Reshaping a minibinder for ribosomal protein uS8

The target was small ribosomal subunit protein uS8 from Candidatus Woykebacteria, or possibly one domain of it: MISDPIADMLTTIKNGYMAKKEVVRVPSSEFKKKLLKKLVDLEYIKSVIVDDSGKKIDIELLYRNSSPGIVRVKRISKPSLRVYVSKKRLPKVSLLSTIILSTPAGLLTAFEARGKGVGGEVICEVW

The starting design was a 73-residue minibinder: DQNEEDLRAILAEFEKHFPNPPTEEQLRAVAYNGKAPGFYMRAYAQLNPEQQAIYREILDLLLEVMLRILEEQ

Modelled complex:
């Protein structure tokens, strides 16, 4: 079994929304902090707080008129099979979902990556 | 300014068909900066199939403006 902490976190967030929770908690890592900050900026989650120990992250979920901020997640690049795309092969931009890439310029949406002319590792898609 | 005229026309199409359209500020935020895209999926998911088809057509127009603005930058 190959560990995928990013997939585990995304599943925890989705399950938290399905259970109508206000907060979910995941183990901390630097990459998780960056990805979660991106999700806050995109208004898919409300806020992120690292606990006093530095070992856990509390993720405040975002609801608008009882509607969850995220209805679906898809892990794209996995430890078992990484997915990289060049700038010429960037995923199509959509207004119904967001694809997030890890690029030399940081974590970018497909829209932002197209604007900066960079490719990267396709991390996930969020709806 | 053509981008602004197109955005106003897009907003009018949302208002014509749907009770909870994006605000002008939300429309500008997504069009110029790609901000808060989840609003559109959340609204879309609550629509019946006929309404979803209309919503997609309006989103296609908005995406066209977004990509044009991106190319201008």
């Amino acid at each position: 079994m190959i560990s995928d902490p990013i997939a585990d976190m995304l599943t925890t967030i989705k399950n938290g929304y399905m259970a109508k929770k206000e907060v979910v908690r995941v183990p901390s890592s630097e990459f998780k902090k960056k990805l979660l900050k991106k999700l806050v900026d995109l208004e898919y989650i409300k806020s992120v707080i690292v606990d006093d120990s530095g070992k856990k992250i509390d993720i405040e979920l975002l609801y608008r008129n009882s509607s969850p901020g995220i209805v679906r997640v898809k892990r794209i690049s996995k430890p078992s099979l990484r997915v990289y795309v060049s700038k010429k092969r960037l995923p199509k931009v959509s207004l119904l979902s967001t694809i997030i890439l890890s690029t030399p310029a940081g974590l970018l949406t497909a829209f932002e990556a197209r604007g900066k002319g960079v490719g990267g590792e396709v991390i996930c898609e969020v709806w | 300014d053509q981008n602004e005229e197109d955005l106003r026309a897009i907003l009018a199409e949302f208002e014509k068909h749907f009770p909870n359209p994006p605000t002008e500020e939300q429309l500008r935020a997504v069009a110029y900066n790609g901000k808060a895209p989840g609003f559109y999926m959340r609204a879309y998911a609550q629509l019946n199939p006929e309404q979803q088809a209309i919503y997609r057509e309006i989103l296609d127009l908005l995406l066209e403006v977004m990509l044009r603005i991106l190319e201008e930058q």

Every structure and binding effect here was computed from modelled interfaces, and none was measured.

The site combined a greasy stretch of target loop, V93, L95 and L96, with a helix bearing F111, R114 and G115. The binder's fourth helix lay across these through L59, L62, L63, M66 and L70. Its third helix also reached target L96, along with L42, Y44, V71 and W127. Each variant was made from the best design so far, called the parent.

Scoring A36->L + L67->K suggested poorer binding. In the parent, binder loop residue A36 rested against target E43, while L67 on the fourth helix grazed target R114. The variant could not be placed reliably. Lysine may have been repelled by that arginine, but the bulkier leucine could also have been responsible.

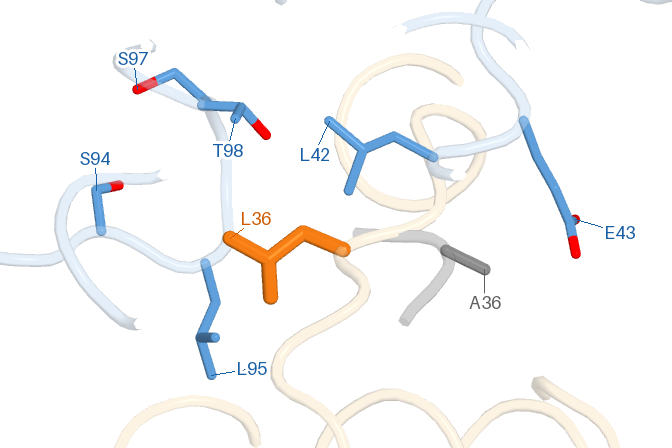
A36->L, with the old side chain in gray, the new one in orange, and target residues including L42, E43 and L95 in blue. These views use one predicted model apiece and draw its polar contacts as dashes; the description keeps to bonds found in a majority of the models.

Binding was evaluated for L63->V + M66->T, which was predicted to hurt it. Binder L63 had covered target V93, and M66 had reached target L95 and F111. No dependable pose emerged. Both replacements are shorter and branch near the backbone, which could have cost packing and helix stability.

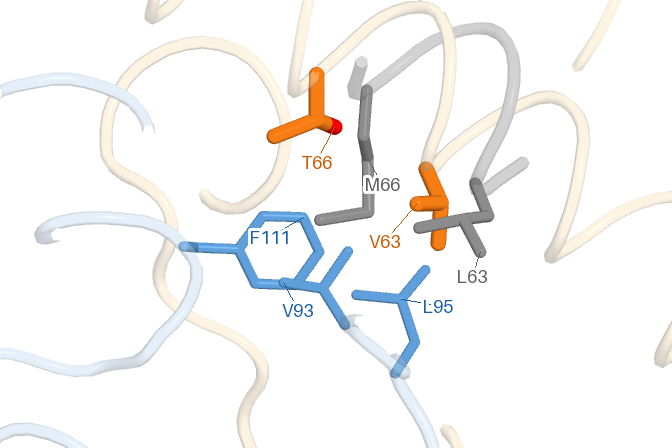
L63->V + M66->T beside target V93, L95 and F111.

The L59->F + L70->F variant's predicted affinity sank far below the parent's. These leucines bracketed the fourth helix's contact strip, L59 against target L95 and L96, and L70 against target F111, R114 and G115. Rigid rings may have fitted poorly, though the model was too uncertain to show where.

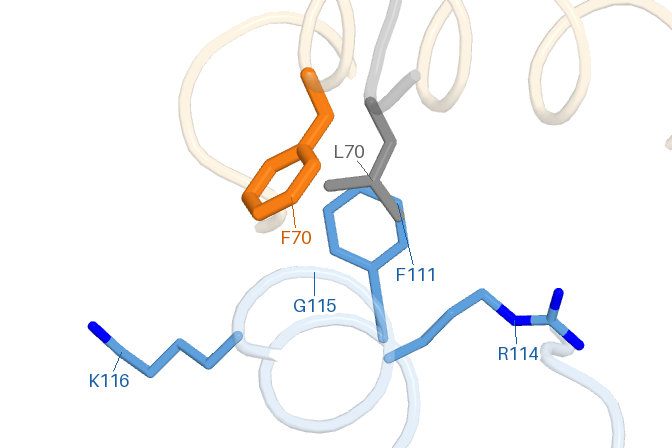
L70->F with target F111, R114, G115 and K116.

With Y40->S on the binder, computed affinity roughly matched the parent's. The third-helix tyrosine had only brushed target L95 and L96, whereas serine hydrogen-bonded to the L95 backbone. Binder V30 and L63 also picked up target L95, and binder A36 replaced P37 against target Y44. These shifts brought no clear gain, and the change was not kept.

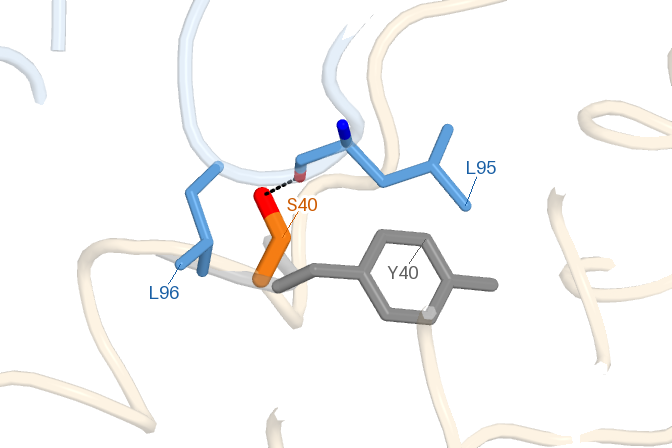
Y40->S next to target L95 and L96.

Predicted binding, given L59->F + L70->E, dropped sharply, and the binder's placement was unclear. Glutamate might have paired with target R114, but it removed a greasy partner for target F111. Both variants containing L59->F fared badly, yet both also lost binder L70, so neither position could be blamed alone.

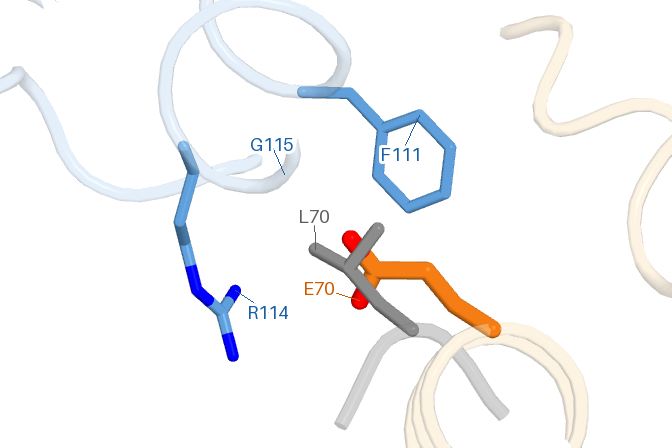
L70->E with target F111, R114 and G115.

Scoring A36->S + Y44->M pointed to weaker predicted binding. Binder A36 had touched target E43, and the binder's Y44, on the third helix, had leaned on target L96. Flexible methionine may have been a poor substitute for a flat ring, but there was no trustworthy pose, and the serine's effect was not separated.

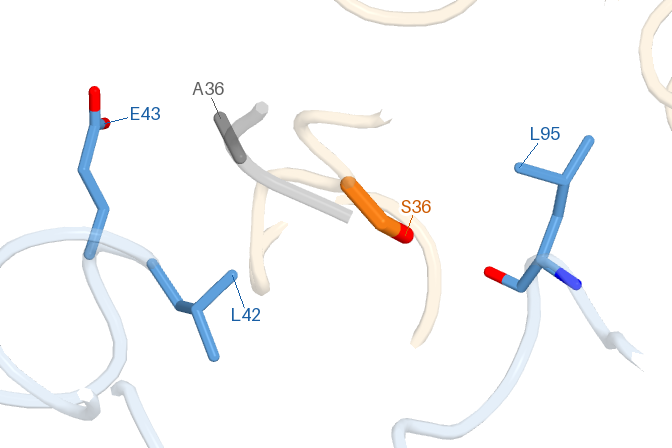
A36->S, laid onto the parent's pose, near target L42, E43 and L95.

When evaluated, A36->P + R42->Q neither helped nor hurt modelled binding appreciably. Proline touched target L42 in place of E43. On the third helix, glutamine removed a positive charge near target R64, met target S67 and P68, and hydrogen-bonded to the P68 backbone. Meanwhile binder P37 lost target Y44 and binder M41 lost target V71, perhaps cancelling any benefit. The parent stayed.

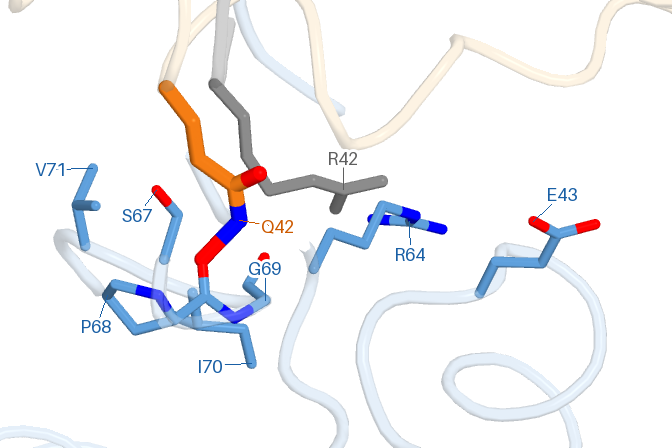
R42->Q among target residues including R64, S67 and P68.

The L62->N variant's expected affinity stayed about level with the parent's. Asparagine still lay against target L95, and binder V30, Y40 and L63 closed in on that leucine too, while binder P37 lost target Y44. The neighbours may have compensated for the more polar side chain. The change was not carried forward.

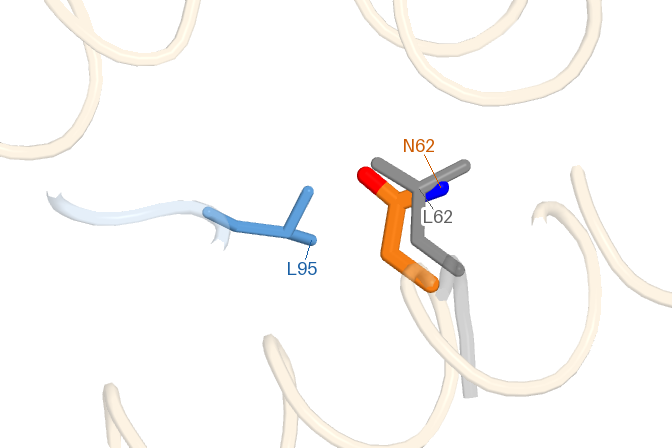
L62->N beside target L95.

With L62->Y at the same position, predicted affinity decreased. The model gave no reliable view of the new contacts. Since asparagine had been tolerated against target L95, tyrosine's bulk seemed a likelier problem than its polarity.

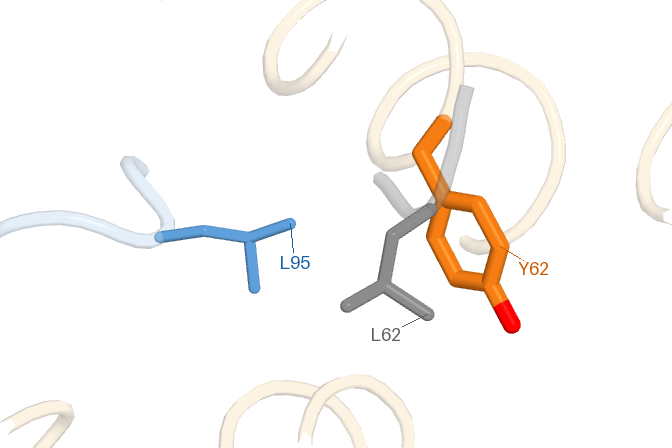
L62->Y beside target L95.

Modelled binding, given M41->R, rose. This third-helix methionine had nestled against target V71, L96 and W127. Arginine kept the latter two contacts and added hydrogen bonds to the backbone of target G69 and W127, although binder P37 lost target Y44. Its long stem apparently preserved much of the packing while its tip reached polar atoms. This variant became the parent.

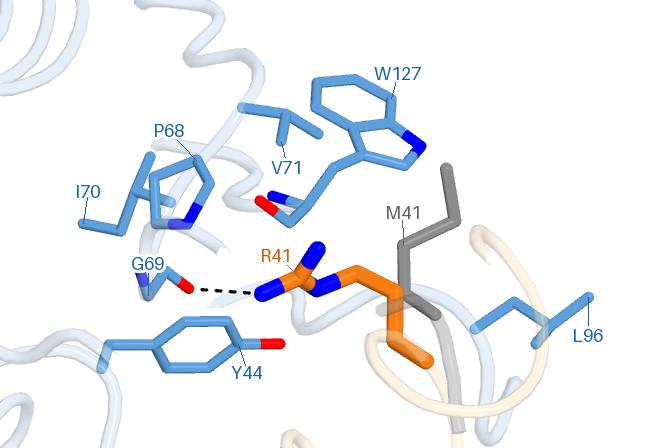
M41->R among target residues including G69, V71, L96 and W127.

Scoring N33->Q + L67->D suggested poorer binding than the new parent's. Binder N33, on the second helix, had no steady contact, and glutamine only skimmed target F111. Aspartate turned a glancing contact with target R114 into a salt bridge, and binder V30 gained target L95. These contacts did not explain the decline.

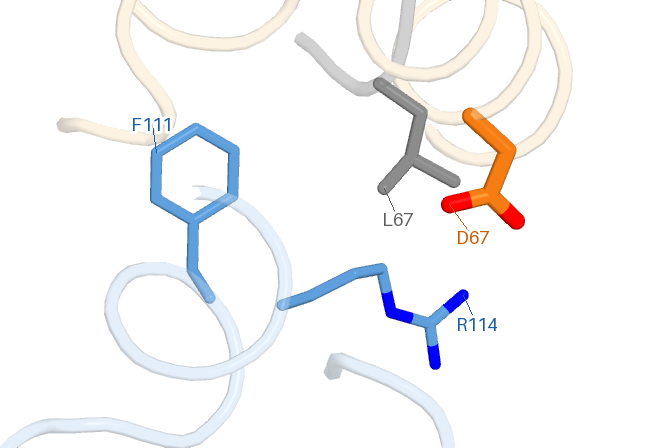
L67->D with target F111 and R114.

Binding was evaluated for M66->V, which hurt it in the prediction. Methionine had spanned target L95 and F111, but valine reached only F111. This single change suggested that length mattered here, in keeping with the earlier variant that contained M66->T.

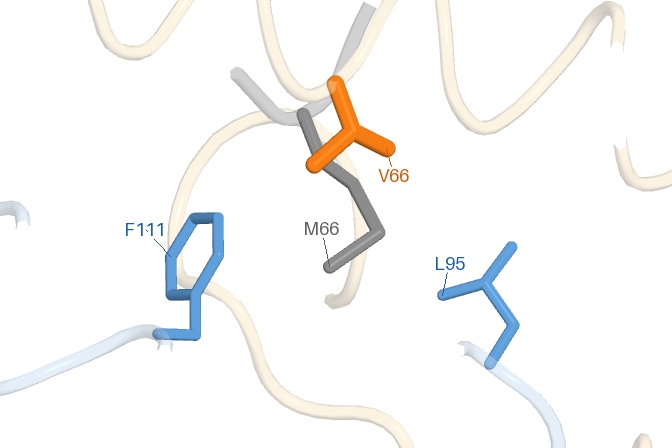
M66->V with target L95 and F111.

The R42->Q + L67->D variant's computed affinity fell below the parent's. In this parent, binder R42 hydrogen-bonded to the backbone of target E43, despite the like charge of target R64 nearby. Glutamine gave up that bond and rested on R64, while aspartate again paired with target R114. Binder L63 moved from target V93 to L95, and binder V30 and M66 gained target L95 and V93, respectively. The lost bond or shifted packing may have outweighed the salt bridge.

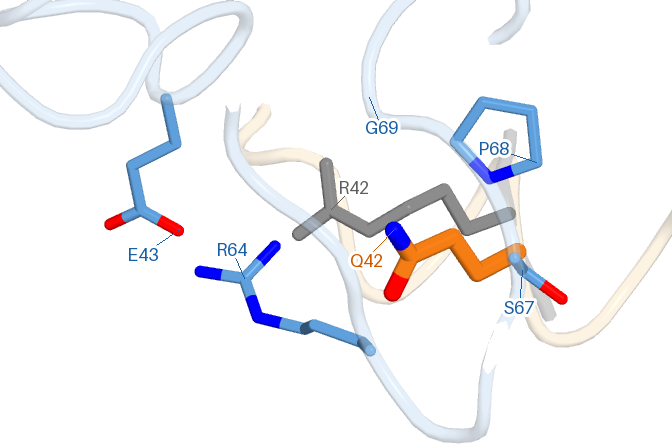
R42->Q near target residues including E43, R64 and S67.

With R41->V on the binder, expected affinity decreased. Valine still touched target L96 and W127 but could not make arginine's hydrogen bonds to the target backbone. Methionine had lacked them too, which supported the idea that those bonds gave arginine its advantage.

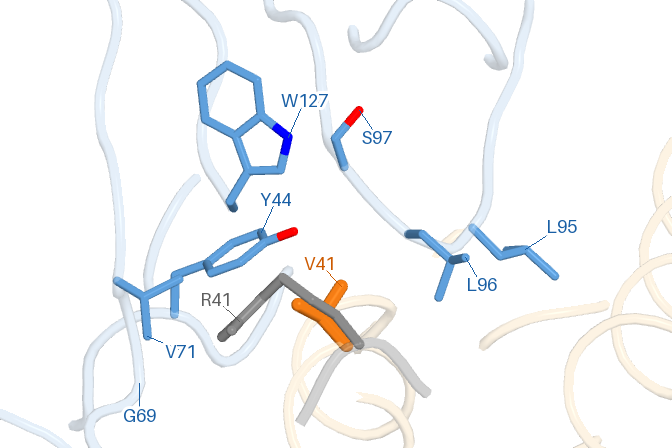
R41->V among target residues including G69, L96 and W127.

Predicted binding, given Y44->T + Q46->N, dropped steeply. On the third helix, binder Y44 had covered target L96, while Q46 had lightly touched target S67 and R64. Both side chains shrank, and no convincing pose remained. Losing the ring was a plausible cause, since the variant containing Y44->M also suffered, but neither replacement was tested alone.

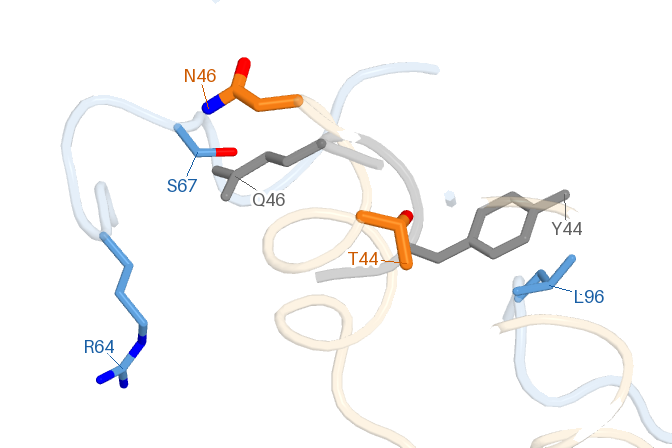
Y44->T + Q46->N with target R64, S67 and L96.

Scoring L63->A + L67->D suggested far better binding, and both changes were kept. Alanine retained leucine's contact with target V93. Where leucine 67 had only grazed target R114, aspartate formed a salt bridge, and now also pressed against target K92 and V93 and hydrogen-bonded to the V93 backbone. Binder E71 joined in pairing with R114, binder M66 gained V93, and binder R41 bonded to the backbone of target L42. Binder L70 lost target G115.

L67->D had appeared in two poorer variants, both retaining binder L63. The smaller alanine may have let the helix settle closer to the target loop, bringing aspartate within reach of its backbone. Neither change was tried alone, so the credit belonged to the pair.

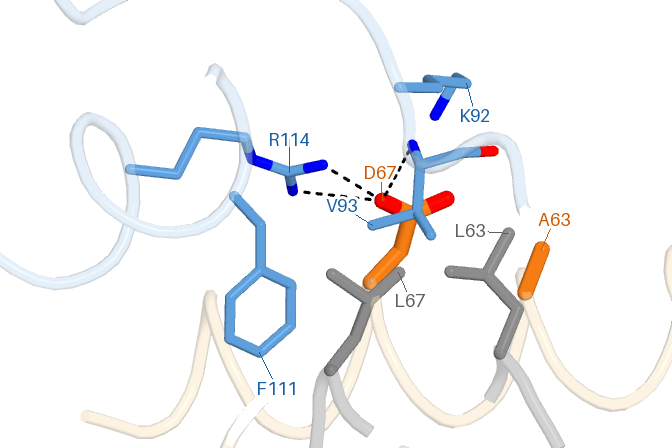
L63->A + L67->D with target K92, V93, F111 and R114.

The best design overall carried M41->R + L63->A + L67->D and was predicted to bind far better than the start: DQNEEDLRAILAEFEKHFPNPPTEEQLRAVAYNGKAPGFYRRAYAQLNPEQQAIYREILDLLAEVMDRILEEQ

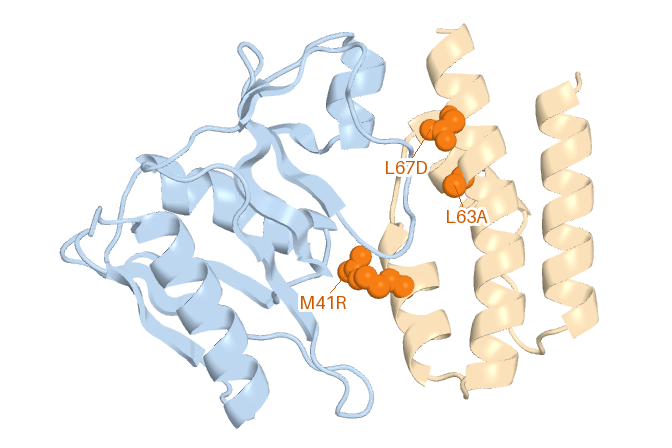
The whole final complex, with the target in pale blue, the binder in pale orange, and side chains that differ from the start as orange spheres.

Against this target, the predictions favored hydrophobic cover for V93, L95, L96 and F111, supplied by binder Y44, L59, L62, M66 and L70. Position 66 did best with a long side chain, and position 62 tolerated asparagine but not tyrosine. Variants that replaced binder Y44, or L59 and L70 together, fared poorly, making these risky places to change.

Around that greasy centre, the predictions favored polar groups that reached the target backbone. At binder position 41, arginine beat methionine and valine, although its partners varied between models: in the final complex it hydrogen-bonded to target Y44 and the L42 backbone. They also favored a small alanine at binder position 63 together with aspartate at 67, with both D67 and E71 paired to target R114. A salt bridge to R114 was no guarantee of improvement, and the predicted gain came only when D67 also engaged the target loop.